Sequence edits to a nanobody against a baseplate assembly protein

The target was a baseplate assembly protein from Pseudomonadota, or possibly one domain of it. The site comprised a largely nonpolar helical face, the edge of a neighboring strand and adjoining loops.

Target sequence: MTGLNPDTGRAIDPRSDEYVILSATDVLTTPIGSRVMLRAYGSHLSDLVDQPNTPITRQRLYGATALALLLWHRASRLKSVRLVGEGSSAELQLDLVRTDLPRPRALSMSLPLRAVATRH

Starting nanobody (VHH): QVQLVESGGGLVQPGGSLRLSCAASGFTFSNIIFAWFRQAPGKEREGVSWLSTSDGSTTYVDSVKDRFTISRHNANNTVYLQMNMLKPEDTAIYYCAAPLITRRGGTIYVNDYWGQGTQVTVSS

Predicted starting complex, target first:
């Protein structure tokens, strides 16, 4: 029992979609270097979200997302990513495939870029 | 097609050095992220070091920091992992990986490409 709902503190079923979304969110919103016991854990997204919205910055966001999940999120594989919205409403929309089940299953999630900035 | 080929593995004594190579073909080298992974017997595969080719940034897990150096050579589309001060716990199959990002319409697709691996053994 390693996952807790951050709003209620109750255990989340580790086989649920909610757990997979929370764990993927934790990987993406944790700045690399911020965990004492695992300093390489996380993503570079926090370094990128304050930069201008240019094609190069968007490509770096997509690459950082894909790398972090490849490195740290064994329950899923990233199939596609899109940046939608502007300014404070900007978010990444992710299509994942769960690989921790007997049959692979699609799972979509959204990650507001504001959530990445507030985790600094 | 997209291809990643590792080389440079072998048997080495503790304290020795090896340099691994990952030759890449079939995509634009300057716009991808390369990562080295390793898998020791009986353990899950783990990331070791990675490099963003867009800004040159490099990252290392704590267990290899200051002993391993990741670098790239754009002219021959090759990423290297210089491994110094090798320890028995570094024994593993080492893999090069790249999450290749392609755009089709408004959607960014991700495909993870892996080499076949190269064995590194640190033992007497």
């Amino acid at each position: 029992m390693t996952g807790l709902n951050p709003d209620t503190g109750r255990a989340i079923d580790p086989r649920s979609d909610e757990y997979v979304i929370l764990s993927a969110t934790d990987v993406l919103t944790t700045p690399i270097g911020s965990r004492v016991m695992l300093r390489a854990y996380g993503s570079h997204l926090s370094d990128l979200v304050d930069q201008p919205n240019t094609p190069i910055t968007r490509q770096r966001l997509y690459g950082a997302t894909a790398l972090a999940l490849l490195l740290w999120h064994r329950a899923s594989r990233l199939k596609s990513v899109r940046l939608v919205g502007e300014g404070s409403s900007a978010e990444l929309q992710l299509d994942l495939v769960r690989t921790d089940l007997p049959r692979p299953r699609a799972l979509s999630m959204s990650l507001p870029l504001r959530a990445v900035a507030t985790r600094h | 097609q997209v291809q990643l080929v590792e080389s440079g593995g072998g048997l080495v004594q503790p304290g020795g050095s090896l340099r691994l190579s990952c030759a890449a073909s079939g995509f634009t080298f300057s716009n991808i992220i390369f990562a080295w992974f390793r898998q020791a017997p009986g353990k899950e595969r783990e990331g070791v070091s990675w490099l963003s080719t867009s800004d040159g940034s490099t990252t290392y897990v704590d267990s290899v920091k200051d002993r391993f150096t990741i670098s790239r050579h754009n002219a021959n589309n090759t990423v290297y992992l210089q491994m110094n001060m090798l320890k028995p716990e570094d024994t593993a199959i080492y893999y090069c990986a790249a999450p290749l990002i392609t755009r089709r319409g408004g959607t960014i697709y991700v495909n993870d490409y892996w080499g076949q691996g190269t064995q590194v053994t640190v033992s007497s």

All structures and binding outcomes below were computed, and none was measured experimentally. Numbering is sequential along each chain and follows no antibody scheme. Target residues are labeled as such, and all others belong to the binder. The starting design served as the first lead.

(1) With I101F/D112I, the result was an improvement in predicted binding. In CDR3, I101 had rested against target Y62, whereas F101 also covered target G63 and A66, small residues that leave room for a ring. I112 kept the contact of D112 with target L70 but placed a hydrocarbon beside that leucine instead of a charge. V110 lost its contact with target A66. Either edit could have supplied the gain, and both were carried forward.

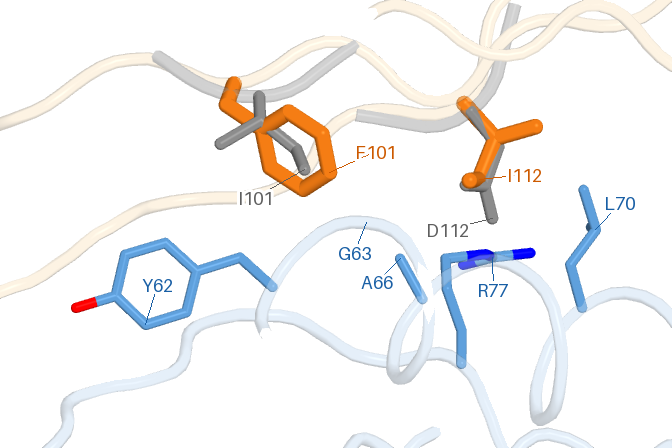
I101F/D112I near target Y62, G63, A66 and L70, with old side chains gray, new ones orange and target residues blue. Only one of the repeated predictions is pictured each time, with dashes for its possible hydrogen bonds; only those that persist from model to model count as bonds in the text.

(2) Predicted binding strength for T107I/I112D was far lower than for the current lead. In CDR3, T107 had only grazed target S80, V81 and R82, while I112 had lain against target L70. The variant could not be placed reliably and was discarded. Restoring a charge beside the leucine may have been costly, although the starting design had accommodated it.

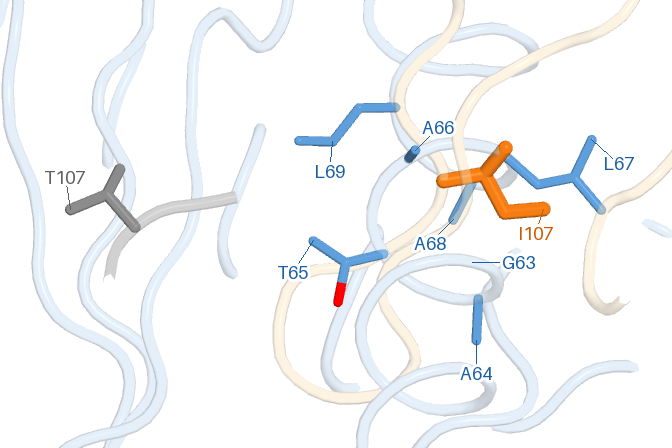
T107I laid onto the earlier design's pose, with target G63 through L69.

(3) For S30P/T107I, the computed binding verdict was neutral. P30 in CDR1 gave up a faint contact with target Q59, and N31 ceased to pack against that residue. I107 skimmed target S80, V81 and R82 much as threonine had. This tolerance suggested that I112D was the more damaging edit in variant 2. The current lead was retained.

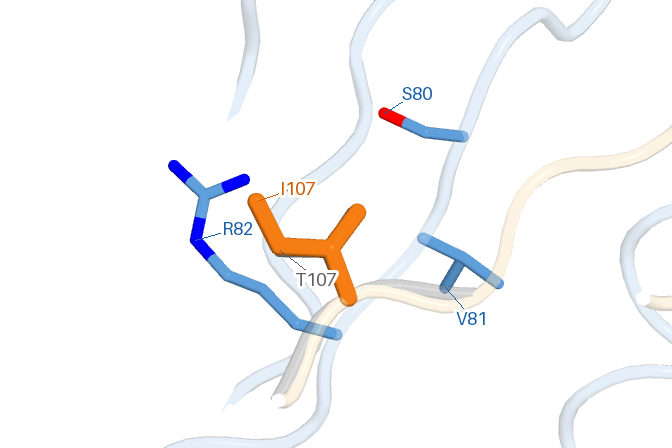
T107I beside target S80, V81 and R82.

(4) The predicted effect of I33L/G106Q on binding, judged against the current lead, was an improvement. In CDR1, I33 had contacted target G63 and L67, and L33 kept only the former. In CDR3, Q106 brushed target V81 and R82, where glycine had brushed only the arginine. These contacts did not explain the gain. Both edits were carried forward.

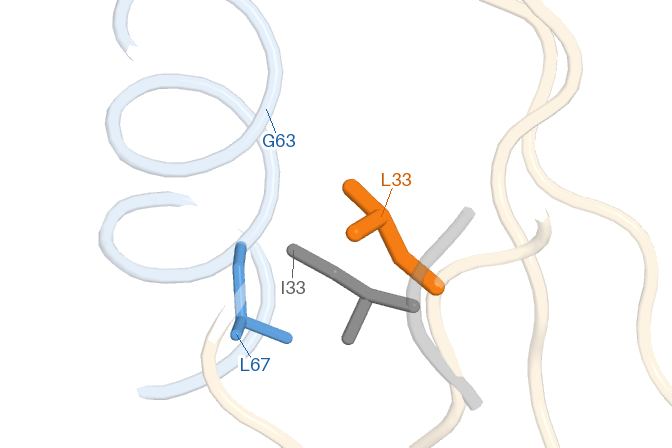
I33L with target G63 and L67.

(5) The L51K/V110K pair greatly worsened predicted binding and left no dependable pose. L51 in CDR2 had been marginally in contact with target L67. V110 in CDR3 had packed against target L78 and formed a backbone hydrogen bond with target K79. Lysine probably suited these nonpolar surroundings poorly, but the two edits could not be separated, and neither was kept.

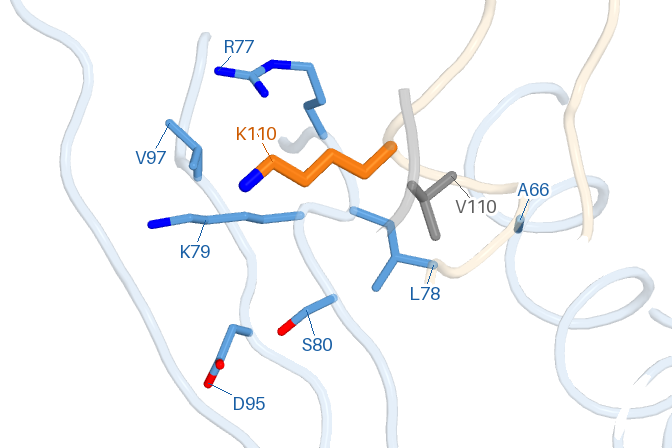
V110K laid onto the earlier design's pose, near target A66, L78, K79 and S80.

(6) When N31L/L33I was introduced into the current lead, modelled binding was essentially unchanged. L31 in CDR1 lost the slight contact of asparagine with target Q59, while I33 regained target L67 alongside G63. Elsewhere, framework E44 settled against target R74, and the hydrogen bond from the S54 backbone to target R60 disappeared. Gains and losses may have balanced, and the variant was not adopted.

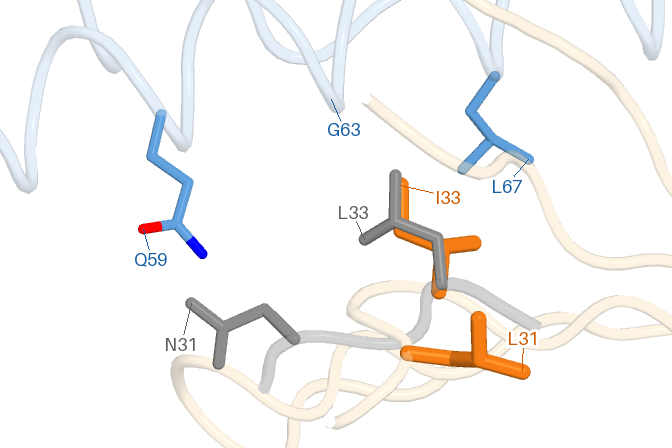
N31L/L33I with target Q59, G63 and L67.

(7) With A35S/Y109S, the result was a large loss of predicted binding. Y109 in CDR3 had lain over target S80, whereas serine scarcely reached target K79 and S80. A35 in CDR1 had lightly touched target L67, and S35 brought a hydroxyl near both target L67 and L70. Lost aromatic cover on the strand and added polarity beside the leucines were both plausible causes. The edits were dropped.

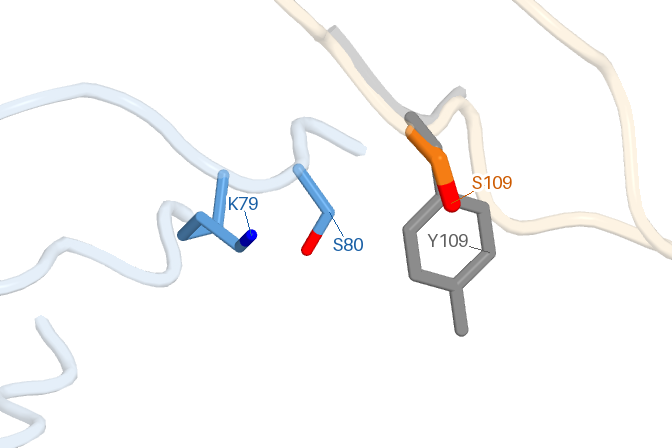
Y109S beside target K79 and S80.

(8) Computed binding strength for N31I/S54G/Q106G was lower than for the current lead, which was retained. S54 in CDR2 had contacted target L48 and hydrogen-bonded through its backbone to target R60, but glycine kept only a glancing contact with the arginine. I31 lost a faint contact with target Q59, and G106 one with target V81. The lost CDR2 interactions or the flexibility of two new glycines may have contributed.

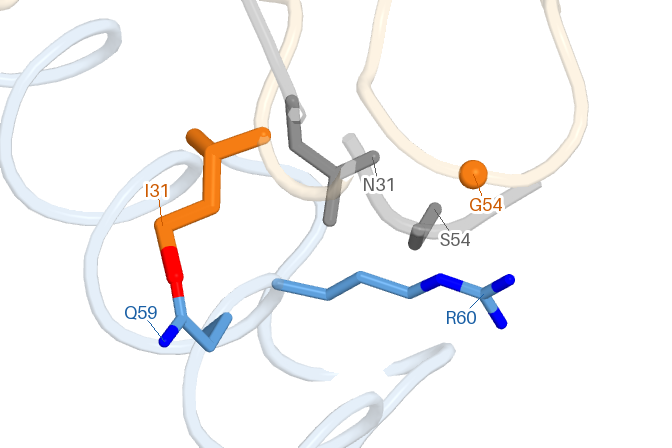
S54G and N31I near target Q59 and R60, with the old binder laid onto the new pose.

(9) For S54V/I108H/V110Y, the predicted binding verdict was strongly unfavorable. V54 leaned on target R60 but lacked the earlier hydrogen bond and the contact with target L48. In CDR3, H108 retained target Y62 and the backbone bond to target V81, yet no longer packed against that valine. Y110 added target A66 to its existing contacts. Backbone pairing with the strand thus survived, suggesting that it was insufficient by itself. No edit was kept.

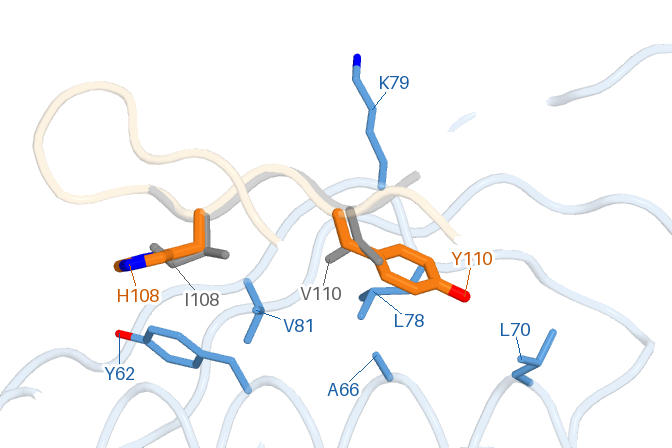
V110Y and I108H with target Y62, A66, L78, K79 and V81.

(10) The effect of N31I/F101I on modelled binding was a large reduction. F101 had spanned target Y62, G63 and A66, whereas isoleucine merely grazed the glycine. I31 again lost touch with target Q59, and V110 regained target A66. Because N31I had accompanied a milder loss in variant 8, removal of the ring was the likelier cause. The current lead stood.

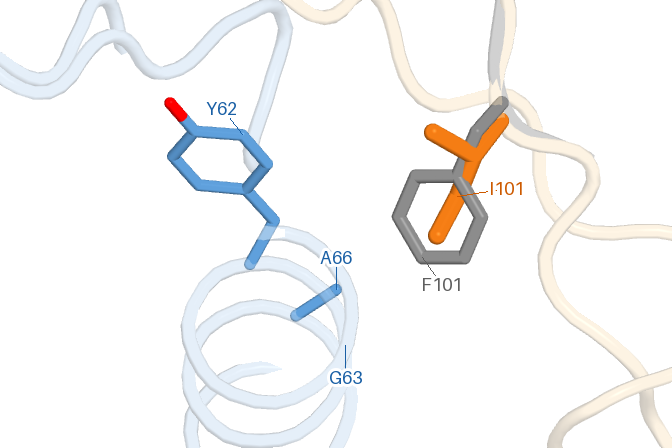
F101I with target Y62, G63 and A66.

(11) The T53R/S54T/R103L combination worsened predicted binding and was set aside. T53 in CDR2 had hydrogen-bonded to the backbone of target R60 and contacted target G63, while the longer arginine bonded to and rested on target Q59 instead. T54 packed against target R60 without the former hydrogen bond or the contact with target L48. Position 103 in CDR3 made no stable contact in either form. D62 gained a contact with target R39, which apparently did not compensate.

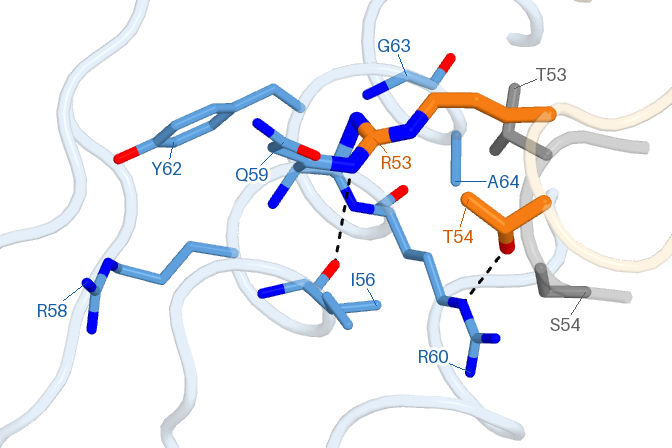
T53R and S54T near target Q59, R60 and G63.

(12) When S52R/Y109R was introduced into the current lead, predicted binding was severely weakened, and no reliable pose emerged. S52 in CDR2 had packed against and hydrogen-bonded to target H44, and Y109 had covered target S80. Arginine may have been too large for the first position, or repelled by target K79 and R82 near the second. Neither edit was retained.

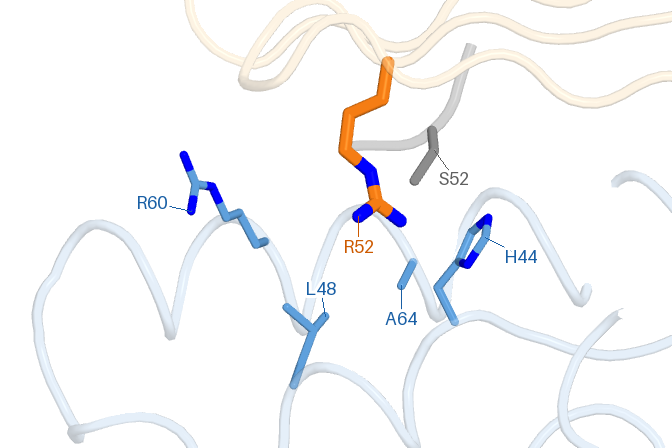
S52R laid onto the earlier design's pose, with target H44, L48, R60 and A64.

(13) With L33K/R103H, the result was a large loss of computed binding, and the binder's placement became uncertain. L33 had sat against target G63, whereas R103 had lacked a consistent partner. A lysine charge pressed against the nonpolar helix was therefore the more plausible cause, although it was not tested alone. The variant was discarded.

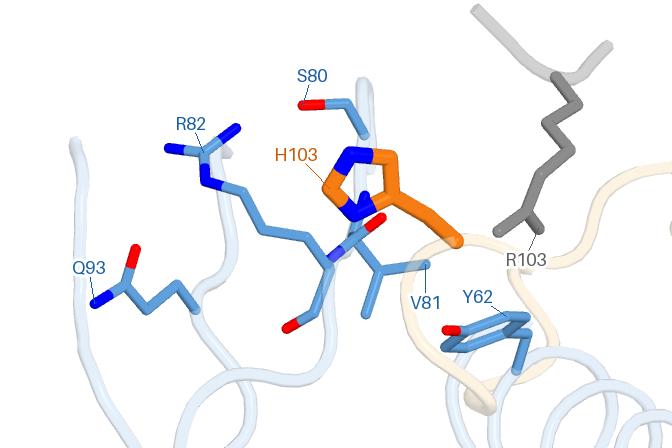
R103H laid onto the earlier design's pose, with target Y62, S80, V81 and R82.

(14) Predicted binding strength for L51F/T59S/V110R was far lower than for the current lead, and the new contacts could not be assigned with confidence. In CDR2, L51 had lightly touched target L67, and T59 had skirted target I32, A40 and H44. As in variant 5, a positive charge replaced the valine beside target L78, but both variants also altered position 51, so the cause remained ambiguous. The edits were dropped.

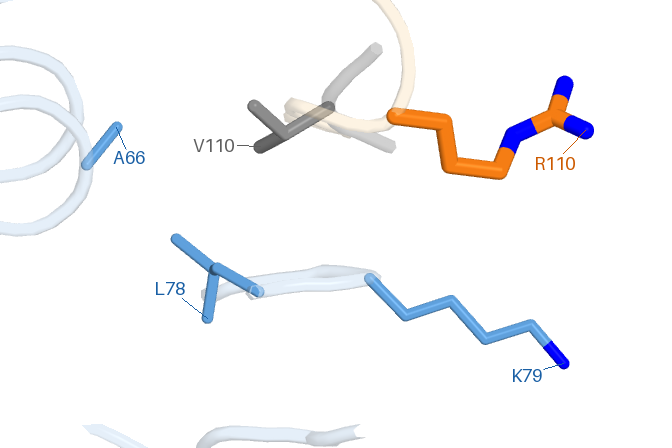
V110R with target A66, L78 and K79.

(15) For N31V/I108L, the modelled binding verdict was strongly unfavorable, and the current lead was kept. V31 lost a faint contact with target Q59, as leucine had in the neutral variant 6. L108, like histidine before it, preserved target Y62 and the backbone bond to target V81 but lost the packing against that valine. The β-branched shape of isoleucine therefore appeared to matter beyond its hydrophobicity.

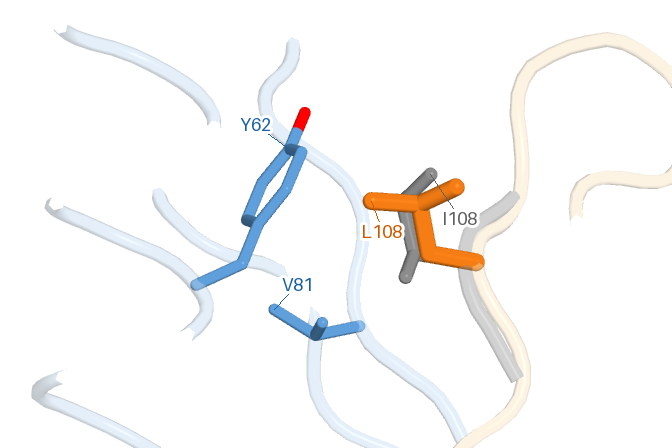
I108L with target Y62 and V81.

(16) The predicted effect of A35I/W50M on binding was a large reduction. W50 in CDR2 had bridged target A40, L67, L71 and W72, of which methionine retained only L67. I35 made slight contacts with target L70 and L71 in addition to L67. The binder shifted, separating L33 from target G63 and F101 from target Y62, and breaking the S54 bond to target R60. Loss of the broad indole plausibly unseated it, though crowding by I35 was not excluded. Neither edit was kept.

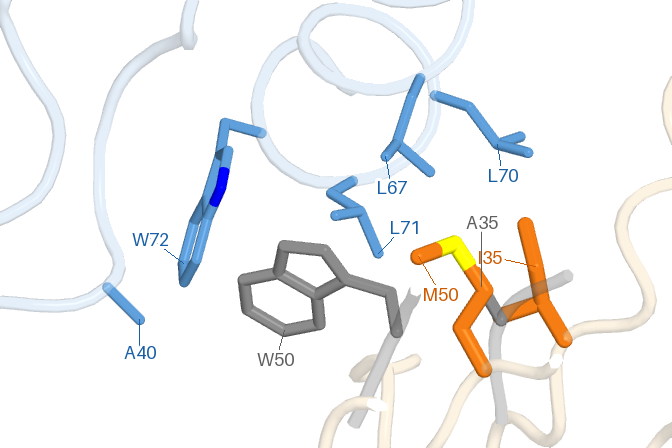
A35I/W50M with target A40, L67, L70, L71 and W72.

(17) The L33I/A35V/V110I combination improved predicted binding. I110 kept target L78 and the backbone bond to target K79, and with its extra carbon it also reached target A66 and S80. V35 lightly touched target L67, L70 and L71, where alanine had reached only the first. As in variant 6, I33 recovered target L67, E44 met target R74 and the S54 bond to target R60 was lost. Since that variant had been neutral, fuller nonpolar packing at 35 or 110 probably supplied the gain. All three edits were carried forward.

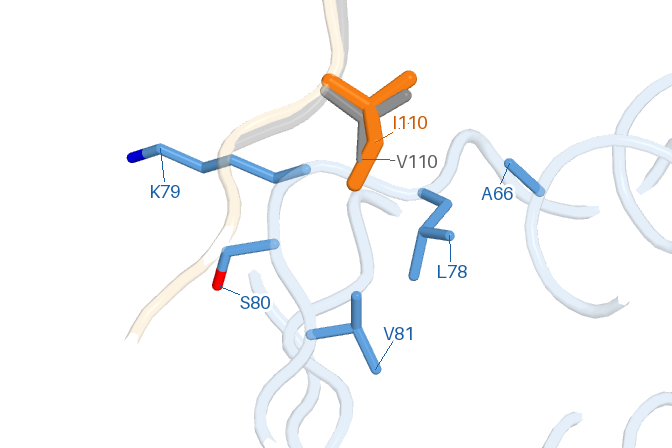
V110I with target A66, L78, K79 and S80.

(18) When F101S/I110W was introduced into the current lead, computed binding was greatly weakened. F101 had covered target G63 and A66, whereas serine made no lasting contact. W110 kept target A66, L78 and the backbone bond to target K79, but left target S80 and extended to target Y62 and G63. The indole seemed to enter the space vacated by phenylalanine without making up for it. The variant was not adopted.

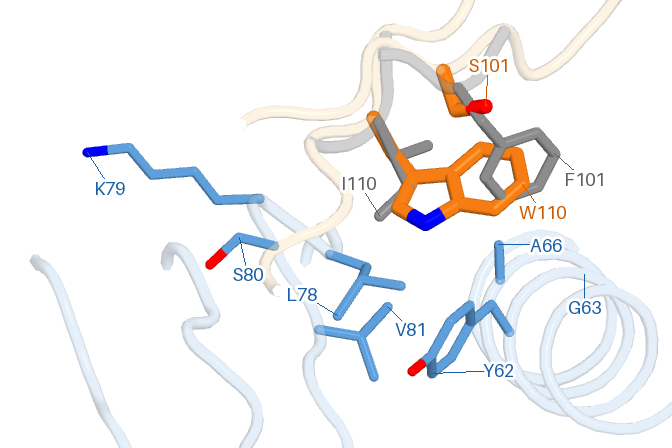
F101S/I110W with target Y62, G63, A66, L78, K79 and S80.

Variant 17 was the best design overall. It differed from the start by A35V/I101F/G106Q/V110I/D112I, position 33 having returned to isoleucine. It was predicted to bind far better than the starting design, and its interface was modelled with confidence.

Final nanobody: QVQLVESGGGLVQPGGSLRLSCAASGFTFSNIIFVWFRQAPGKEREGVSWLSTSDGSTTYVDSVKDRFTISRHNANNTVYLQMNMLKPEDTAIYYCAAPLFTRRGQTIYINIYWGQGTQVTVSS

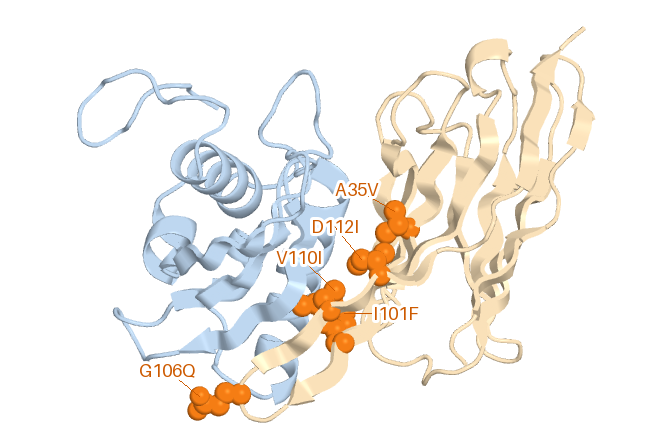
The final complex, with the target pale blue, the binder pale orange and side chains that differ from the start as orange spheres.

Taken together, the predictions favored a closely fitted nonpolar surface over the target helix. This meant an aromatic ring at 101 over target G63 and A66, isoleucine or leucine at 33, and tryptophan at 50 against target A40, L67 and L71. I112 and framework F37 and W114 gathered around target L70, with a small nonpolar residue nearby at 35. At the rim, E44 formed a salt bridge with target R74, which also bonded to the R45 backbone.

Along the target strand, the predictions favored backbone hydrogen bonds from 108 and 110 to target V81 and K79, with isoleucine at both positions and Y109 over target S80. They disfavored variants with positive charges at 33, 51, 52, 53, 109 or 110, large aromatics at 110, a reshaped side chain at 108, or loss of the rings at 50, 101 or 109. Positions 30, 31 and 107 appeared more tolerant. Because every variant combined edits, these preferences for individual positions remained inferences.